The target surface covered by this binder is built mostly from helices, with nonpolar side chains lying among polar and charged ones. It belongs to a HEAT repeat protein from Actinomycetes, possibly a single domain of it, and the binder is a 63-residue miniprotein with two helices. All structures and binding effects here are computed, not measured.

Target sequence: MGAASSAKVLATGSAWRLTGRAAAGRRLVDAVNQGSENEQTIAAIFLVKAGDRAVPLIHEGLTAYEPSPTLVEILGSIGTDTARLELQRVASNGSPDLAQAAQRALRTLDEIDRSQS

Starting binder: DAADAFLRRIRRRFKRLLREIRESGFPPRIVRALRDFLAKNFDEFERHVRRRLRRRRRRRRRR

Modelled complex:
Amino acid sequence: MGAASSAKVLATGSAWRLTGRAAAGRRLVDAVNQGSENEQTIAAIFLVKAGDRAVPLIHEGLTAYEPSPTLVEILGSIGTDTARLELQRVASNGSPDLAQAAQRALRTLDEIDRSQS
Amino acid sequence: DAADAFLRRIRRRFKRLLREIRESGFPPRIVRALRDFLAKNFDEFERHVRRRLRRRRRRRRRR
């Protein structure tokens, strides 16, 4: 049942927020790469909210088999200097789909920086 | 822009998720608790993204 799997990912995200245990954070990243639409949605919410704490785990997930471009979009939504550095790496070294997503995210961050100057 | 498109996609999917929970057959008390907790987390996410996208009305000149 979709509600049960959603509750599980929600519990995982809450556990990661409370404990900082890397295993819980890795499960959220796995949910983005391999999960259902609902699981991806919940995981993305927690990863964006975590900010810089999520970036090393996202980096790890981008090296996985068949990484999701959604991880790149999450980095763009985090929007910190740390996330930008990872986006630059992906734009330079990622597969075409990942690099394209990273370039779009970087363009958005550049627009925000320009509007703030 | 890409961040705004991502926010819209996540919002659409989130609304679908809430609908599925409402139709899940779980006891109403459990449905309400899940919905409230998810909504709180989504609101925090949305504020985070929108704060980053908020246009600044700064007239700060370096010259």

Each mutant changes the incumbent, the best binder so far, and is compared with it.

## Mutant 1: F45W

Q: True or false: F45W weakens predicted binding.

A: True, by a large margin. Binder Phe45, in helix 2, lies against target Ile45, Val48 and Lys49. With tryptophan there, no reliable complex is modelled, suggesting that the larger ring does not fit. The starting binder remains the incumbent.

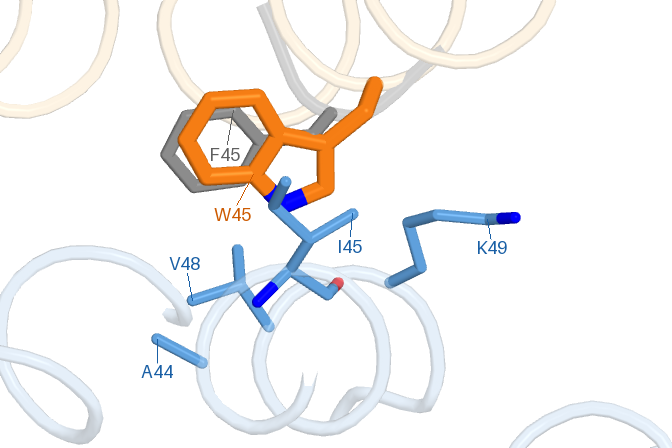
F45W laid onto the earlier pose, with the old side chain gray, the new one orange, and target Ala44, Ile45, Val48 and Lys49 blue. Only one of the repeated predictions is pictured each time, with dashes for its possible hydrogen bonds; the text counts only contacts that most of the models share.

## Mutant 2: R52P

Q: Imagine a binder differing from the incumbent only by R52P. How would its predicted affinity compare?

A: It is comparable. Binder Arg52, late in helix 2, touches target Gly79 and Ile112; proline keeps only Gly79. Proline usually disrupts helices, but may cost little so near the end. The change is not kept.

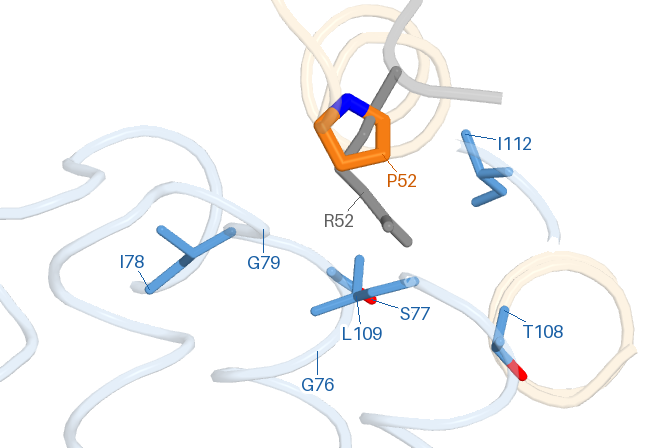
R52P, with target residues including Gly79 and Ile112.

## Mutant 3: F14W/I21V

Q: How does F14W/I21V look for predicted binding?

A: Poor: it deteriorates sharply. In helix 1, binder Phe14 rests on target Ile45 and binder Ile21 on target Ala3. The mutant has no dependable pose. Crowding by tryptophan or lost packing with valine could be responsible, and both changes are dropped.

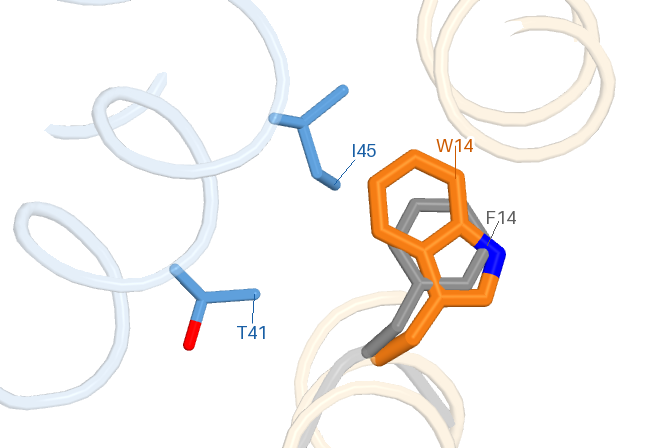
F14W, with target Thr41 and Ile45.

## Mutant 4: R56L

Q: Is predicted binding impaired by R56L?

A: No, it is preserved. Arg56, in the binder's tail, only grazes target Ser115, while leucine settles against target Ile112. This nonpolar pairing brings no evident gain, so the incumbent stands.

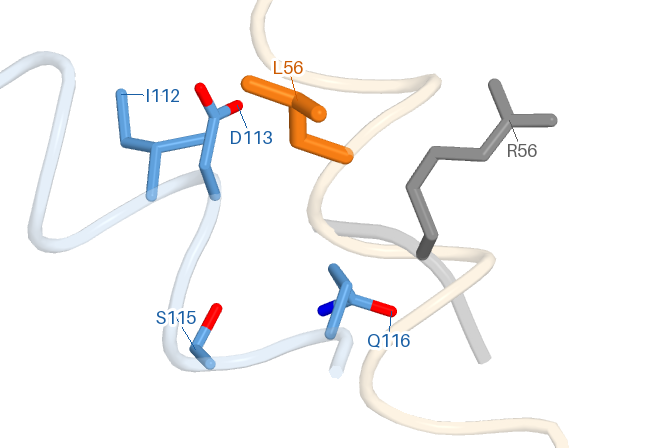
R56L, with target Ile112, Asp113, Ser115 and Gln116.

## Mutant 5: R52W/L53Y

Q: True or false: R52W/L53Y makes a weaker binder in the model.

A: False; predicted binding barely shifts. At the end of helix 2, binder Trp52 keeps arginine's contact with target Gly79, leaves Ile112 and hydrogen-bonds to the Ile78 backbone. Binder Tyr53 meets target Ile112 as leucine did. This edge seems to have room for rings without rewarding them, and neither is kept.

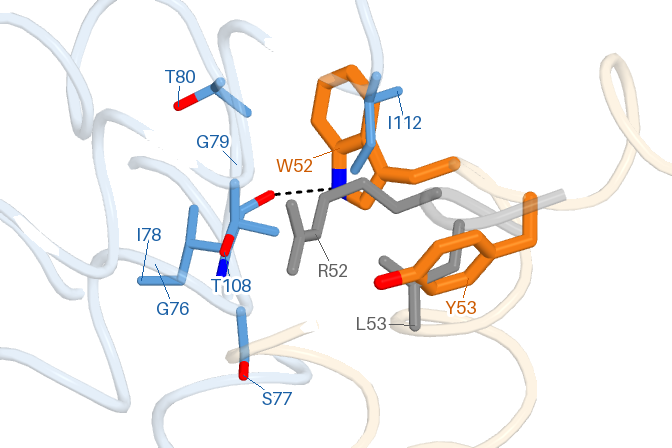
R52W/L53Y, with target residues including Ile78, Gly79 and Ile112.

## Mutant 6: L17I/N41V

Q: Suppose the incumbent carries L17I/N41V. What affinity is expected?

A: Lower affinity. In helix 1, binder Ile17 keeps leucine's contacts with target Asn38 and Ile42 and adds Thr41. In helix 2, binder Val41 still touches target Phe46 but cannot make asparagine's hydrogen bond to Lys49. Binder Ala2 also loses its backbone hydrogen bond to target Thr108. The missing bonds may matter, as may the poorer helix fit of side chains branched near the backbone. Neither change can be singled out, and both are discarded.

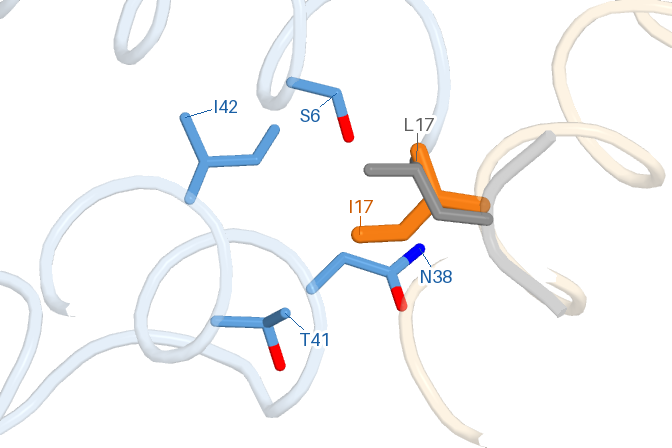
L17I, with target Ser6, Asn38, Thr41 and Ile42.

## Mutant 7: F37A

Q: What is the predicted outlook for F37A?

A: Promising: binding improves greatly. Binder Phe37, in helix 2, presses on target Leu10 and Ser14, whereas alanine just brushes Leu10. Elsewhere, binder Phe6 gains target Thr70 and binder Asp1 loosens from target Thr108. These contacts do not explain so large a gain; perhaps the ring hindered the helices from seating. This mutant becomes the incumbent.

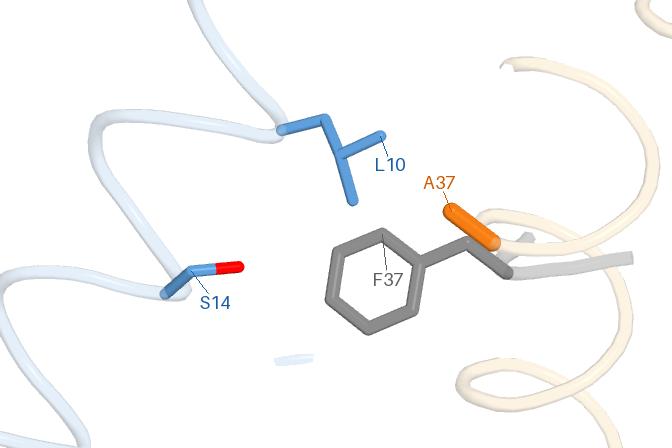
F37A, with target Leu10 and Ser14.

## Mutant 8: L17D/R52A

Q: Does L17D/R52A impair computed binding?

A: Yes, severely. In the incumbent, binder Leu17 lies against target Asn38 and Ile42, and binder Arg52 hydrogen-bonds to the target's Ile78 backbone. No trustworthy pose emerges for the mutant. Since position 52 has tolerated proline, the likelier cause is aspartate's charge beside nonpolar Ile42, though this is not isolated. The incumbent stays.

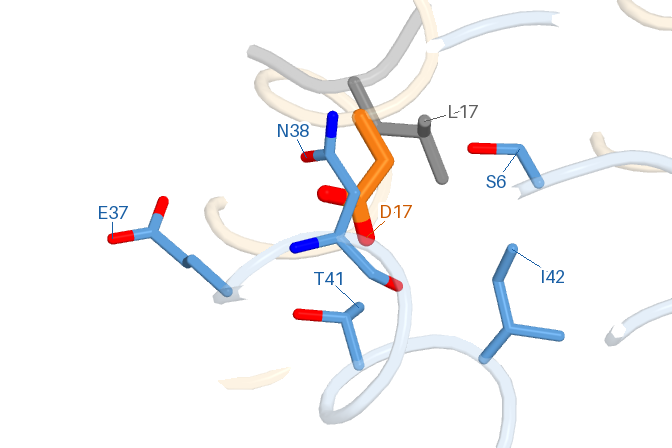
L17D laid onto the earlier pose, with target residues including Glu37, Asn38 and Ile42.

## Mutant 9: F6T

Q: True or false: F6T is predicted to weaken binding.

A: True, and greatly. Binder Phe6, in helix 1, spans target Thr70, Glu73, Ile74 and Ser77; threonine scarcely reaches Ser77. Binder Ala2 loses its bond to target Thr108, and binder Ile10 leaves target Ile45. A small polar side chain apparently cannot fill the ring's place, and the change is rejected.

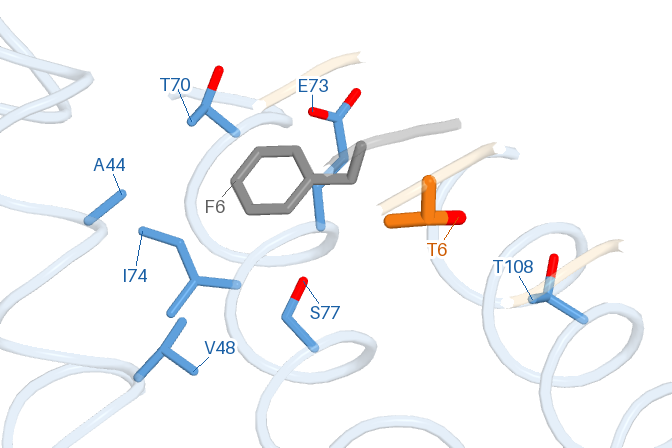
F6T, with target residues including Thr70, Glu73, Ile74 and Ser77.

## Mutant 10: D1S/H48Q

Q: Picture the incumbent with D1S/H48Q. How would its predicted affinity compare?

A: It is higher. At the binder's N-terminus, Ser1 sits against target Thr108, which aspartate only grazed. In helix 2, binder Gln48 keeps histidine's contact with target Lys49 and adds hydrogen bonds to the backbone of Val48 and Lys49. Glutamine's flexible amide may help, as may removing a negative charge that lay near target Glu111 in the starting complex. Both changes enter the incumbent, with the credit unresolved.

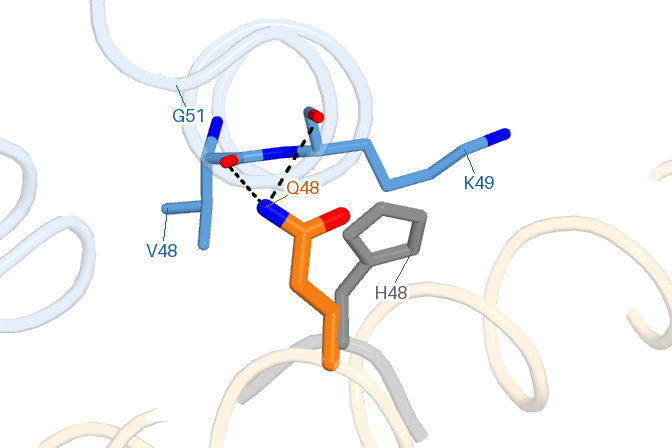
H48Q, with target Val48, Lys49 and Gly51.

## Mutant 11: A3M

Q: How does A3M look in the binding predictions?

A: Promising, with binding improved. Binder Ala3, early in helix 1, hardly touches target Thr108, while methionine reaches both Thr108 and Ser77. Its long, uncharged side chain probably fills space that alanine left open. The gain comes despite a lost salt bridge between binder Arg56 and target Asp81, and A3M is carried forward.

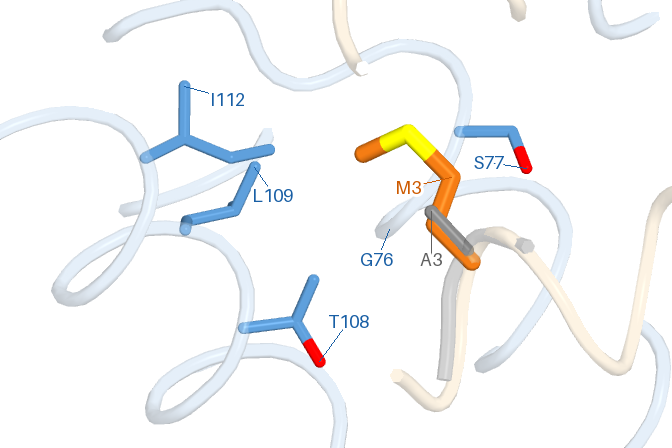
A3M, with target residues including Ser77, Thr108 and Ile112.

## Mutant 12: R52K

Q: Is modelled binding impaired by R52K?

A: No, it holds steady. Binder Arg52 now rests on target Ile78 and hydrogen-bonds to the backbone of Ser77 and Ile78. Lysine keeps the Ile78 interactions and gives up Ser77. The result fits the tolerance already seen here, and arginine stays.

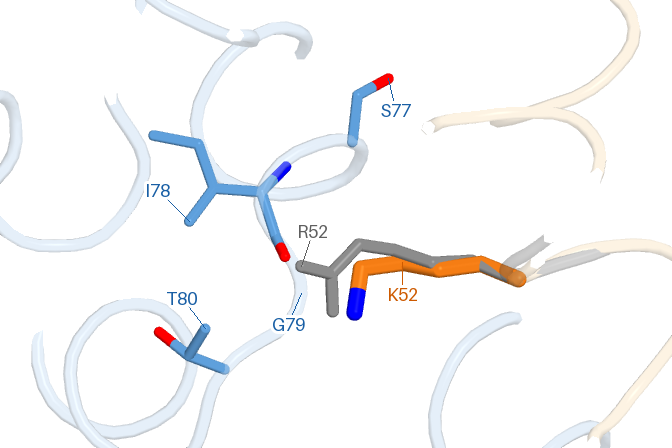
R52K, with target Ser77, Ile78, Gly79 and Thr80.

## Mutant 13: N41Q

Q: True or false: N41Q lowers predicted affinity.

A: False; it hardly moves. Like asparagine, binder Gln41 lies against target Phe46 and hydrogen-bonds to Lys49, so either amide seems to serve. Binder Gln48 loses its bond to the target's Val48 backbone, while binder Arg52 gains one there. The incumbent is unchanged.

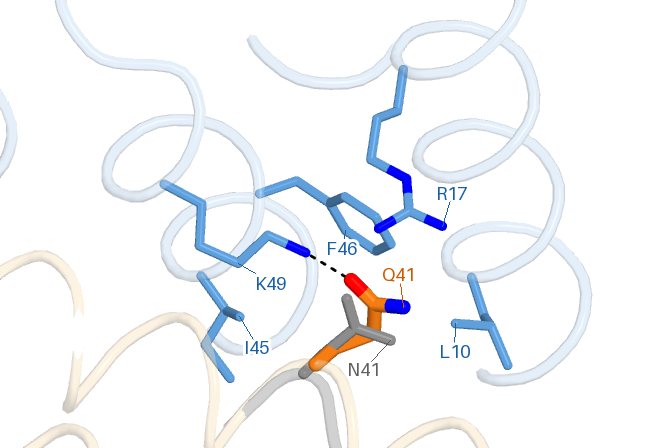
N41Q, with target residues including Phe46 and Lys49.

## Mutant 14: F42E/R55L

Q: Consider a version differing only by F42E/R55L. What is its expected affinity?

A: Roughly the incumbent's. In helix 2, binder Glu42 touches target Ile45 as phenylalanine did. In the binder's tail, Leu55 gives up arginine's contact with target Gln116. Glutamate may lay its carbon chain on Ile45 while keeping its charge in water, although the changes could also offset each other. Neither is adopted.

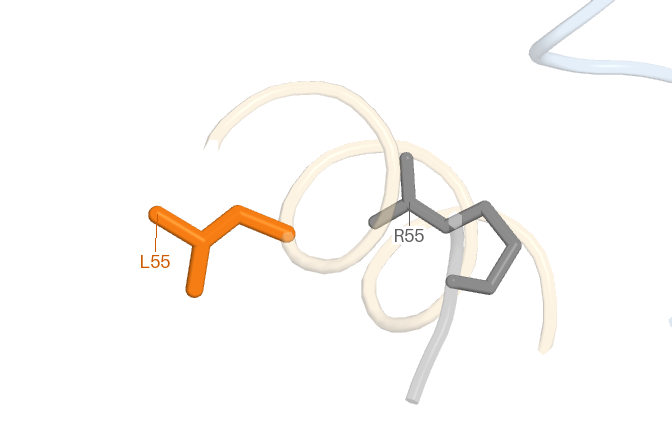
R55L, with the old binder laid onto the new pose and no target residue near enough to draw.

## Mutant 15: F6V

Q: How does F6V look for computed binding?

A: Poor; it deteriorates. Binder Phe6 covers target Glu73, Ile74 and Ser77, but valine retains only Ser77. The pose shifts, and binder Ser1 and Ala2 lose their hold on target Thr108. Together with F6T, this suggests that nonpolar character alone is not enough without the ring's size and shape. Phe6 stays.

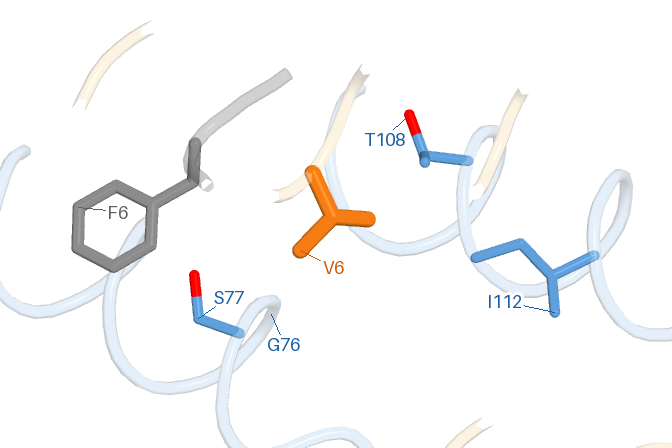
F6V, with the old binder laid onto the new pose and target Gly76, Ser77, Thr108 and Ile112.

## Mutant 16: M3K

Q: Is predicted binding impaired by M3K?

A: Yes, it is. Binder Met3 nestles against target Ser77 and Thr108, whereas lysine lies against Ile112 instead. Binder Ser1 and Ala2 also lose their contacts with target Thr108, and Ala2 leaves Arg104. Lysine is about as long as methionine, so its charge is the probable misfit. Met3 remains.

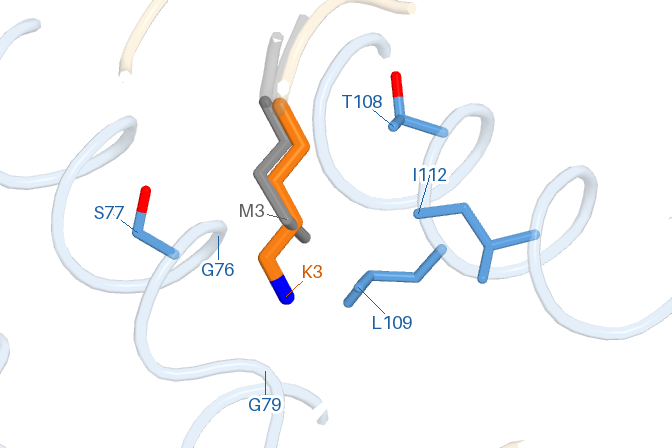
M3K, with target residues including Ser77, Thr108 and Ile112.

## Mutant 17: L34I

Q: True or false: L34I is expected to weaken binding.

A: False; predicted binding is about the same. Binder Leu34, in helix 2, rests on target Ala7, while isoleucine lightly brushes Ala7 and Leu10. Close packing here seems to matter little, and the change is not kept.

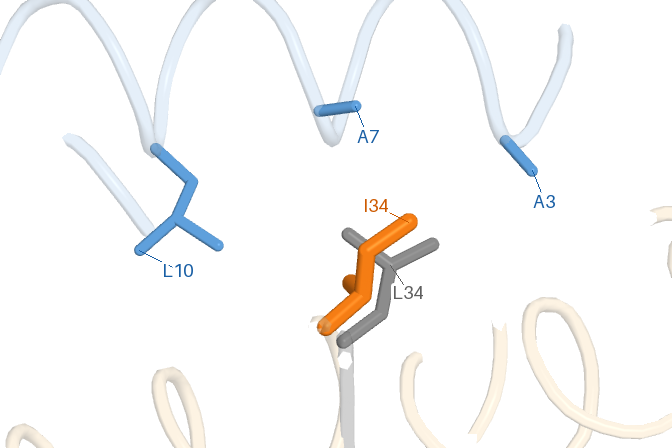
L34I, with target Ala3, Ala7 and Leu10.

## Mutant 18: D4A

Q: Imagine the incumbent with D4A alone. How would its modelled affinity compare?

A: It is comparable. At binder position 4, in helix 1, neither aspartate nor alanine makes lasting contact with the target, which probably explains why the charge is dispensable. The incumbent stands.

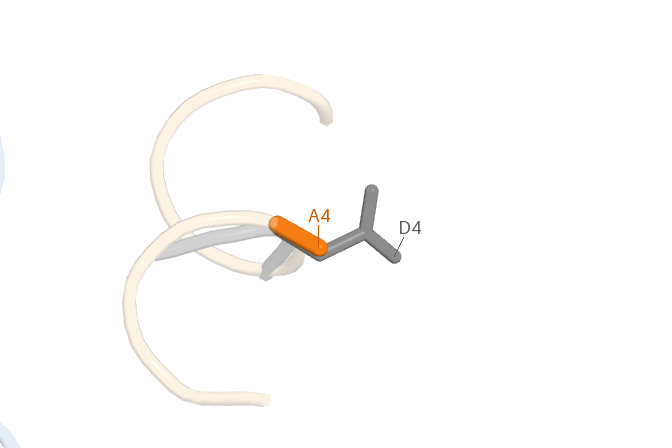
D4A, with no target residue near enough to draw.

## Mutant 19: S24A

Q: What do the binding predictions make of S24A?

A: It is unremarkable, with binding essentially unchanged. Binder Ser24, in the loop between the helices, only skims target Ala3, and so does alanine. The hydroxyl appears to contribute little, and the change is not adopted.

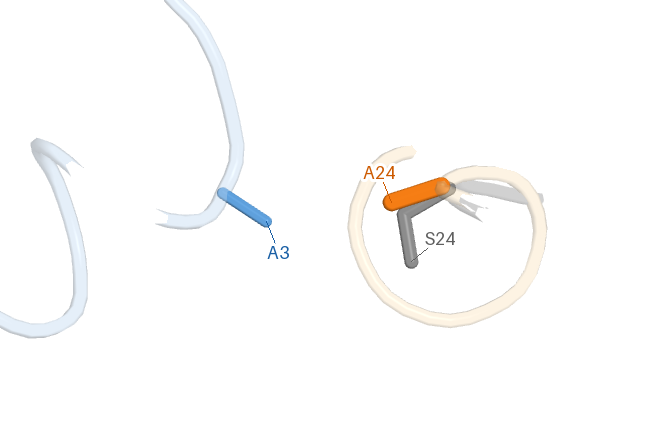
S24A, with target Ala3.

## What the target wants

The best design is the last incumbent, D1S/A3M/F37A/H48Q, which is predicted to bind far better than the starting binder.

Final binder: SAMDAFLRRIRRRFKRLLREIRESGFPPRIVRALRDALAKNFDEFERQVRRRLRRRRRRRRRR

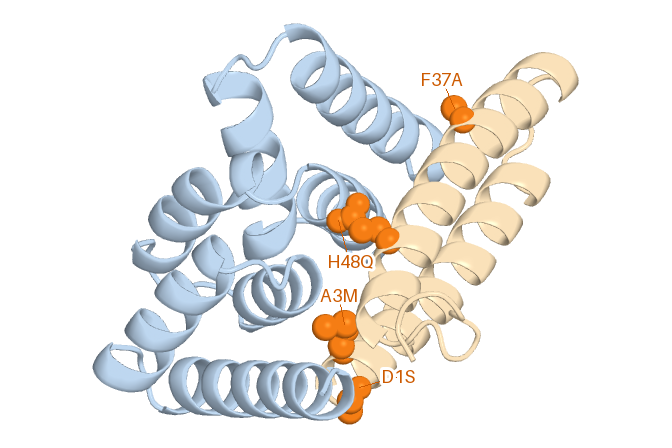
The final complex, with the target pale blue, the binder pale orange and side chains that differ from the start as orange spheres.

The predictions favor phenylalanine at binder position 6, across target Glu73, Ile74 and Ser77, and at position 45, against target Ile45, Val48 and Lys49. They favor long, uncharged methionine at position 3, near target Thr108, and small alanine at position 37, facing target Leu10. Binder Phe14, Leu17 and Ile21 are worth retaining, and Ser1 and Gln48 are favored together, though all were tested only in paired changes.

Around this packing, either amide suits binder position 41 beside target Lys49. The modelled salt bridges, from binder Arg9 to target Glu73, binder Arg13 and Arg16 to target Glu37, and binder Glu44 to target Arg17 and Lys49, were not tested directly. Binder positions 4, 24, 34, 42, 53, 55 and 56, and in most mutants 52, accept the changes tried without predicted gain.

The predictions argue against shrinking Phe6, enlarging Phe45 to tryptophan, restoring the ring at position 37, or placing lysine at position 3 and, less certainly, aspartate at position 17.